# Shaping an antibody interface against a DUF1508 protein

The target is a DUF1508 domain-containing protein from Solimonas, possibly a single domain of it: MAKANYFIRVIHKGREKDYFDFWRRNSTTNAAGEQLNADLVGFEVTQSGNDADDAIASVRRKHAGLQIDTQSVRVDEAA

The starting binder is an antibody Fv: VH: QITLKESGPTLVKPTQTLTLTCTFSGFSLDAEGTNVSWIRQPPGKALEWLALIFHNDDKSNNPSLKSRLTVTKDTSKNQVVLTMTNMDPVDTATYYCARLEGDESLAYWGQGTLVTVSS VL: DIQMTQSPSSLSTSVGDRVTITCRASQGVLFGVAWYQQKPGKAPKLLIYEASNLLSGVASRFSGSGSGTDFTFTISSLQPEDVATYFCQQDFNKRLTFGQGTKLEIK

Co-folded model of the target and the binder:
Amino acid sequence: MAKANYFIRVIHKGREKDYFDFWRRNSTTNAAGEQLNADLVGFEVTQSGNDADDAIASVRRKHAGLQIDTQSVRVDEAA
Amino acid sequence: QITLKESGPTLVKPTQTLTLTCTFSGFSLDAEGTNVSWIRQPPGKALEWLALIFHNDDKSNNPSLKSRLTVTKDTSKNQVVLTMTNMDPVDTATYYCARLEGDESLAYWGQGTLVTVSS
Amino acid sequence: DIQMTQSPSSLSTSVGDRVTITCRASQGVLFGVAWYQQKPGKAPKLLIYEASNLLSGVASRFSGSGSGTDFTFTISSLQPEDVATYFCQQDFNKRLTFGQGTKLEIK
């Protein structure tokens, strides 16, 4: 089938715990007292792929050394 | 000292609605990083997560039971309430409430209450 | 939804032996895995959180490792008081999925 676009969240290096706390614990601050928000802890990319796994693999290659939130992946249905 | 305790009926008839109350002390439900979960365990079987209510009133229910479950909190009474509709003998289990604390997961558990569903 | 597959389902071994229990997530959970010990008639007791962090007051013979999808729980030298059922649990996606449990006995 034709490729689709996927939205995938990538975790900022060193922000893995802050990412977890922000997105999975609904925390608004970290232990250091920083205010948490989506842009502090990570960023979202749009990635084309044959399926979600293909898109994730492409993002891993482009952002080597960063963790991918595979639970964040969603298809862009507007395309 | 942090404590949680489950209370409610120990015997329920099929089709009835179960209401369980978790009463706690030593923490506030409004404090960030303080979240409460309900878990059950049929005799001799695995733990099954039921529901989670966060300090900010966000909620998550087990999708296999979602239409049957309601969880609410009353911070003035230090209580979290689980309601489960249309009870069946397969729902016979020990029901626990537990505190999900920040990064330490479910570190504090109540003693559990056995609920038997039978005619 | 994320499934947690725990193995073995039961294990019988001797005092002093090294015990290894594994847990596999159907999808990546980063480090969002916890391990619990449960003795008959008691509530589960948290031992390990965030895959590898030992809860304060838990014996140092217990340890955990892994990230992503493959997680391991280890008792370095089995003691008589470690007879229990052990559960892994993911807590990554606001749904707290437990593994099926591993019943540990002494031979």

The site includes a helical stretch with charged and aromatic side chains (Glu16, Lys17, Tyr19, Phe20, Trp23, Arg24, Arg25) and a polar loop from Asn26 to Thr29. Ile11, Gln67, Asp69, Thr70 and Gln71 complete it.

Binder residues are marked HC (heavy chain) or LC (light chain), and unmarked residues belong to the target. Numbering is sequential along each chain. All structures and binding effects here are computed, not measured. Each variant is compared with the current lead, initially the starting binder, which has no reliably predicted position on the target.

## The heavy chain's first two binding loops

Problem: What does HC His55Glu do in CDR-H2?

Solution: It is predicted to be harmful and is dropped. An acid replaces a ring, but neither version docks reliably, so contacts cannot explain the result.

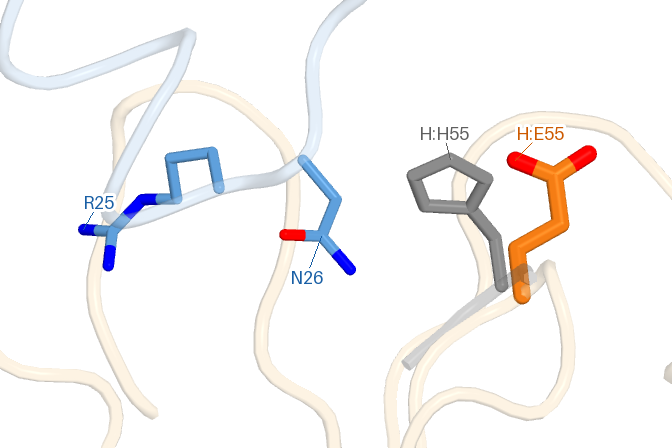
HC His55Glu is shown with the old side chain gray, the new one orange, and target Arg25 and Asn26 blue. Each close-up shows one of several predicted models, with close polar atoms joined by dashes; the text goes by what most predictions agree on, which may be fewer bonds.

Problem: How does the CDR-H1 charge reversal HC Glu32Arg fare?

Solution: This too is predicted to be harmful. Placement remains uncertain, leaving the cause unknown, and the starting binder stays the current lead.

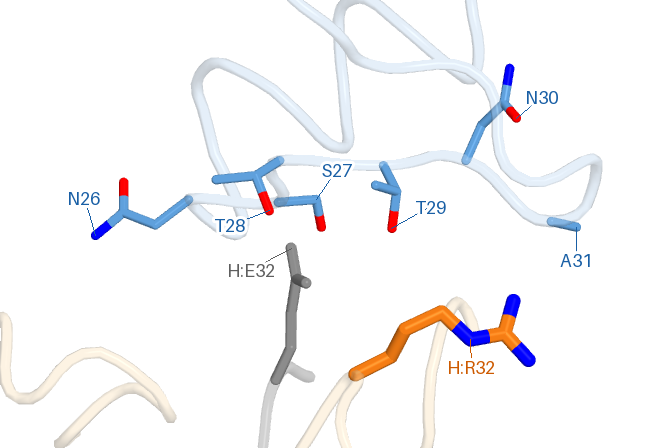
HC Glu32Arg appears with the target stretch from Asn26 to Ala31.

## The helix and its neighboring loop

Problem: What follows from pairing HC Asn56Asp in CDR-H2 with LC Asp91Glu in CDR-L3?

Solution: The pair is predicted to be helpful and enters the current lead. A defined binding arrangement emerges, with HC Asp56 resting against Asn26 and hydrogen-bonding to it. LC Glu91 makes a backbone hydrogen bond to Arg24 and a salt bridge to Arg25, perhaps aided by its longer reach. Neither mutation can be credited alone.

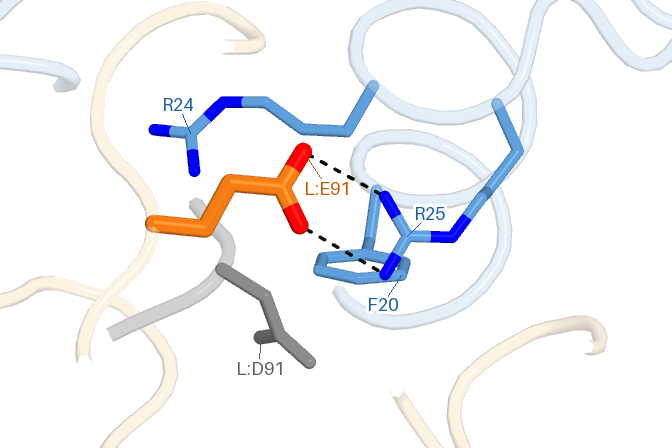
LC Asp91Glu is drawn with target Phe20, Arg24 and Arg25.

Problem: Does adding a methyl group in CDR-L1, through LC Gly32Ala, matter?

Solution: It is predicted to be helpful and is kept. Glycine has no lasting target contact, whereas alanine meets Phe20, probably covering part of its nonpolar ring. The gain comes even though HC Asp103 now sits near the similarly charged Asp21.

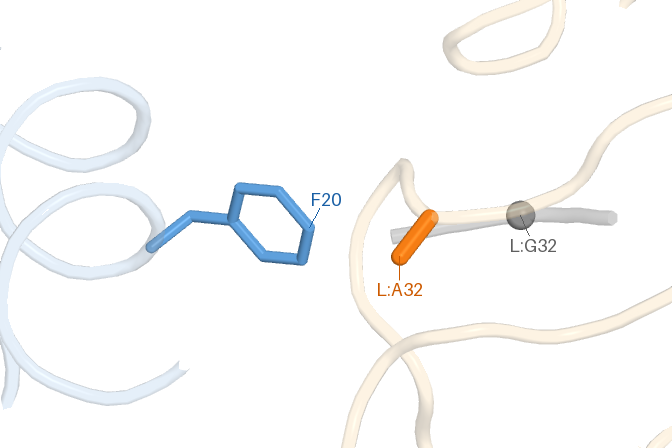
LC Gly32Ala is shown beside target Phe20.

Problem: What about a larger ring next door, LC Phe31Trp?

Solution: The variant is predicted to be harmful, so phenylalanine stays. Both rings lie against Glu16, Lys17 and Phe20. The extra bulk finds no new partner, though the contacts do not explain the loss.

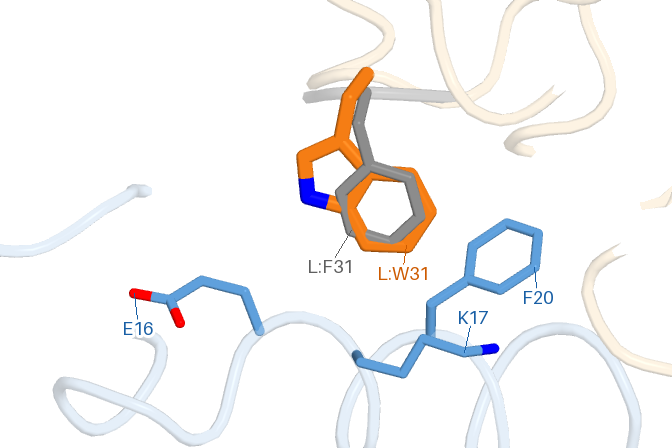
LC Phe31Trp appears with target Glu16, Lys17 and Phe20.

Problem: How does a nonpolar side chain do in CDR-H2, with HC Asp56Val?

Solution: It is predicted to be harmful and is discarded. Valine still touches Asn26 but cannot make aspartate's hydrogen bond, and LC Lys94 also loses its bond to Asn26. This target amide seems to prefer polar partners.

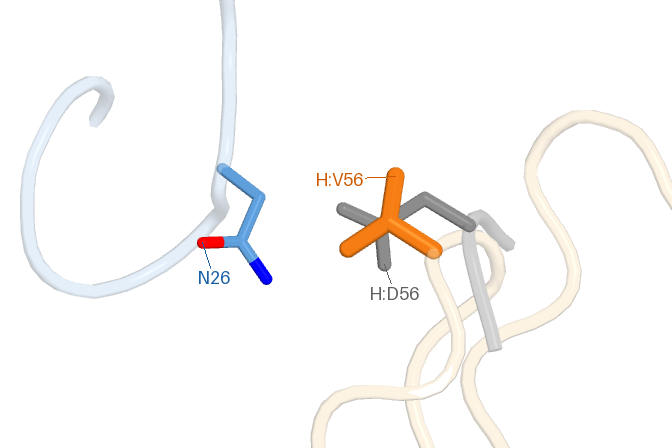
HC Asp56Val is drawn beside target Asn26.

Problem: What happens when HC Asp58Asn in CDR-H2 accompanies LC Leu30Ile in CDR-L1?

Solution: Together they are predicted to be very harmful, and neither is kept. In the current lead, HC Asp58 hydrogen-bonds to Asn26 and LC Leu30 leans on Gln67. The variant can no longer be placed reliably. Both changes look conservative, and their effects cannot be separated.

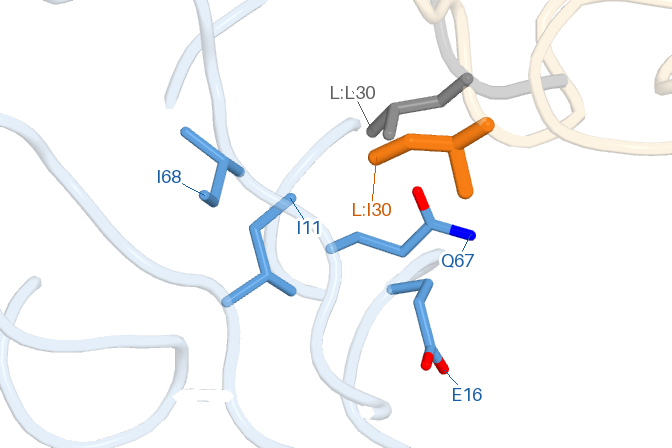
LC Leu30Ile is shown with target Ile11, Glu16, Gln67 and Ile68.

## The CDR3 loops

Problem: What comes of HC Asp103Ser in CDR-H3 together with LC Phe92Trp in CDR-L3?

Solution: This variant is predicted to be very helpful and becomes the current lead. LC Phe92 touches Asp69 and Gln71, while tryptophan spreads across Ile11, Tyr19, Phe20 and Asp69. It hydrogen-bonds to Asp69 and retains the backbone bond to Arg24. LC Leu30 also gains contact with Glu16.

HC Ser103 only grazes Lys17, giving up aspartate's salt bridge but removing the negative charge near Asp21. Broader nonpolar contact and less repulsion may both contribute, in unknown shares.

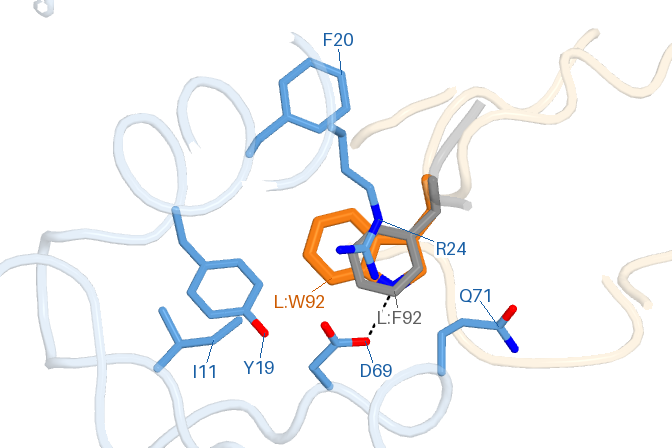
LC Phe92Trp appears with target Ile11, Tyr19, Phe20, Arg24, Asp69 and Gln71.

## CDR-H2 and Asn26

Problem: How do HC Phe54Met and HC Asp56Leu perform together?

Solution: They are predicted to be very harmful and are dropped. Methionine preserves contact with Arg25 and Asn26, but leucine loses aspartate's hold on Asn26. HC Glu32 also loses its packing against Ser27 and Thr28 and its bond to the Thr28 backbone. Either mutation, or both, could be responsible.

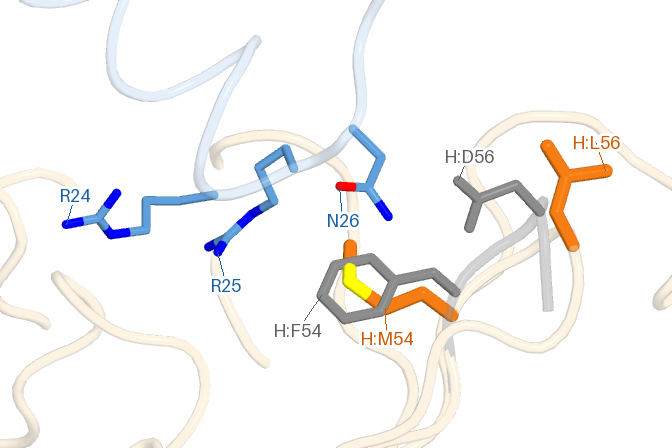
HC Phe54Met and HC Asp56Leu are drawn with target Arg24, Arg25 and Asn26.

Problem: What is the effect of HC His55Trp?

Solution: It is predicted to be harmless, with no clear gain, so histidine stays. Both residues hydrogen-bond to the Asn26 backbone, while packing shifts from Asn26 to Thr28. Each ring offers an NH donor, which may explain the even trade.

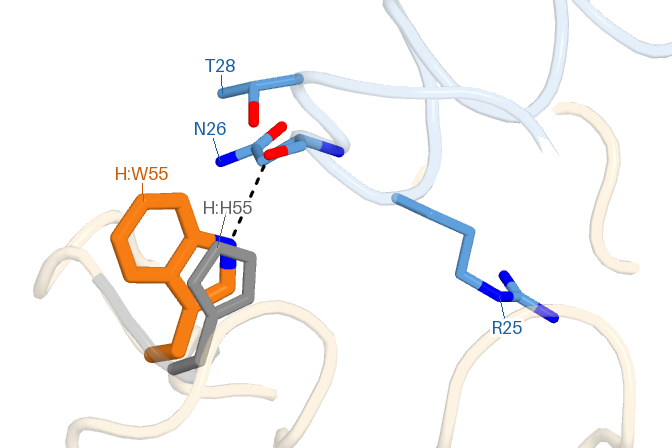
HC His55Trp is shown with target Arg25, Asn26 and Thr28.

Problem: And HC His55Asp?

Solution: This mutation is predicted to be harmful and is set aside. Aspartate loses histidine's contacts with Asn26, and HC Glu32 loses its Ser27 contact and Thr28 hydrogen bonds. LC Trp92 gains contact with Arg24, but LC Glu50 approaches the like-charged Asp21. With glutamate also unfavorable earlier, HC position 55 appears to prefer a hydrogen-donating ring to an acid.

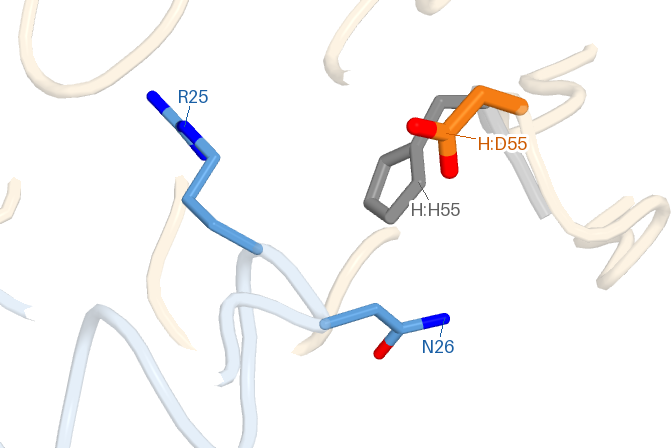
HC His55Asp appears beside target Arg25 and Asn26.

Problem: What does HC Phe54Trp do?

Solution: It is predicted to be very harmful, and the current lead stands. Either ring contacts Arg25 and Asn26, but with tryptophan, HC His55 lets go of Asn26 and HC Glu32 of Ser27. The larger ring probably displaces its neighbors.

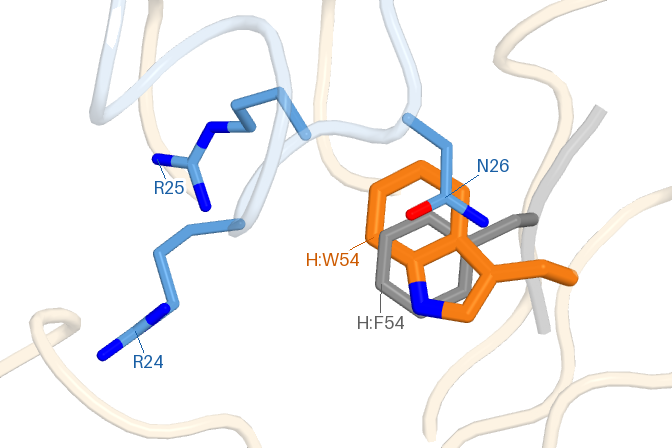
HC Phe54Trp is drawn with target Arg24, Arg25 and Asn26.

## Around the edges of the site

Problem: Does lengthening a CDR-H3 side chain, with HC Ser103Gln, change anything?

Solution: The change is predicted to be harmless but no improvement, so serine remains. Glutamine trades a glancing contact with Lys17 for packing and a hydrogen bond at Asp21. The cost of ordering a flexible side chain may offset that bond.

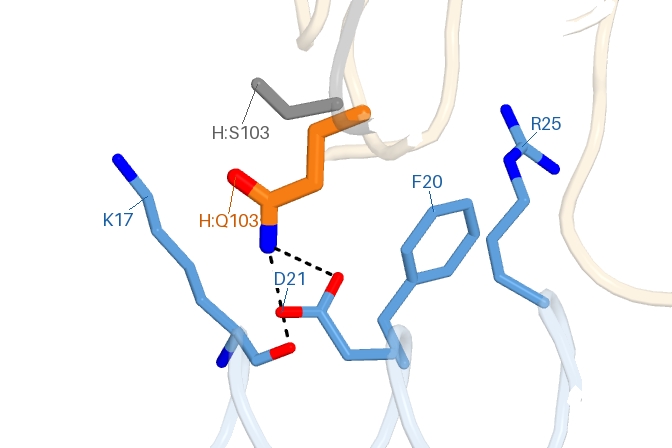
HC Ser103Gln is shown with target Lys17, Phe20, Asp21 and Arg25.

Problem: How does LC Asn93Thr fare in CDR-L3?

Solution: It is predicted to be helpful and joins the current lead. Asparagine hydrogen-bonds to Gln71, whereas threonine nestles against it. The compact, branched side chain may fit well enough to outweigh the lost bond.

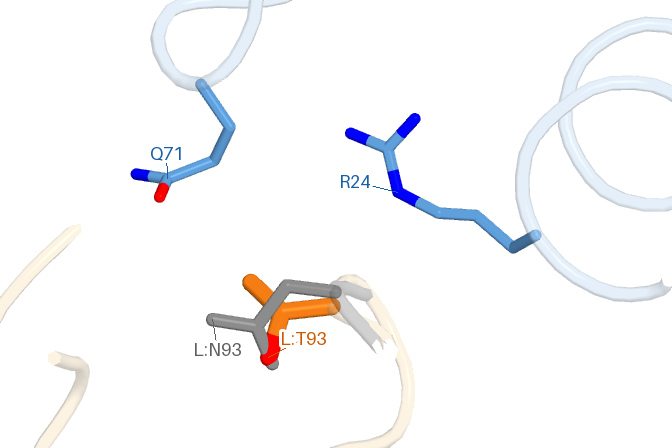
LC Asn93Thr appears with target Arg24 and Gln71.

Problem: What about LC Ser52Thr in CDR-L2?

Solution: It is predicted to be harmless, making little difference, and is not adopted. Neither residue keeps contact with the target.

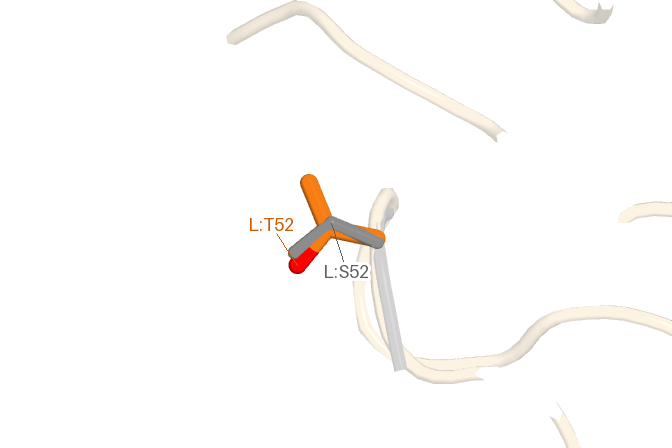
LC Ser52Thr is shown with no target residue near enough to draw.

Problem: What results from combining HC His55Trp with LC Thr93Asp?

Solution: The combination is predicted to be harmful and is dropped. HC Trp55 keeps the bond to the Asn26 backbone but lacks histidine's packing. LC Asp93 merely brushes Arg24 and Gln71, giving up threonine's closer contact, and HC Glu32 loses its bond to Thr29. Since HC His55Trp alone is neutral in an earlier lead, suspicion falls on the aspartate, though the mutations may interact.

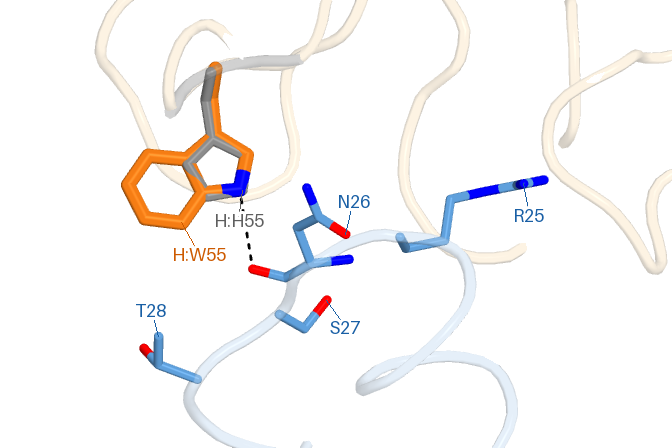
HC His55Trp is drawn with target Arg25, Asn26, Ser27 and Thr28.

## The whole interface

The best design carries HC Asn56Asp and HC Asp103Ser with LC Gly32Ala, LC Asp91Glu, LC Phe92Trp and LC Asn93Thr. It has a confidently modelled interface and is predicted to be far better than the start.

Its sequence is: VH: QITLKESGPTLVKPTQTLTLTCTFSGFSLDAEGTNVSWIRQPPGKALEWLALIFHDDDKSNNPSLKSRLTVTKDTSKNQVVLTMTNMDPVDTATYYCARLEGSESLAYWGQGTLVTVSS VL: DIQMTQSPSSLSTSVGDRVTITCRASQGVLFAVAWYQQKPGKAPKLLIYEASNLLSGVASRFSGSGSGTDFTFTISSLQPEDVATYFCQQEWTKRLTFGQGTKLEIK

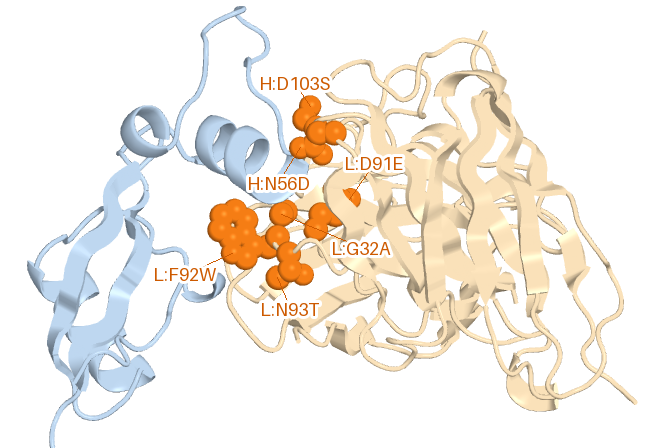
The final complex shows the target in pale blue and the binder in pale orange, with mutated side chains as orange spheres.

Around Phe20, the predictions favor fitted nonpolar contact from LC Phe31, a small LC Ala32 and a broad LC Trp92. They favor an acid, LC Glu91, facing Arg25, and a compact LC Thr93 against Gln71. Near Asp21, either serine or glutamine suits HC position 103. Support for LC Glu91, LC Trp92 and removing the HC Asp103 charge comes only from paired mutations.

Along the polar loop, the predictions favor a hydrogen-bond network. HC His55, HC Asp56, HC Asp58 and LC Lys94 surround Asn26, with HC Phe54 alongside, while HC Glu32 holds Thr28 and Thr29. They argue against tryptophan at HC 54 or LC 31, acids at HC 55, nonpolar replacements at HC 56, arginine at HC 32 and, less certainly, aspartate at LC 93.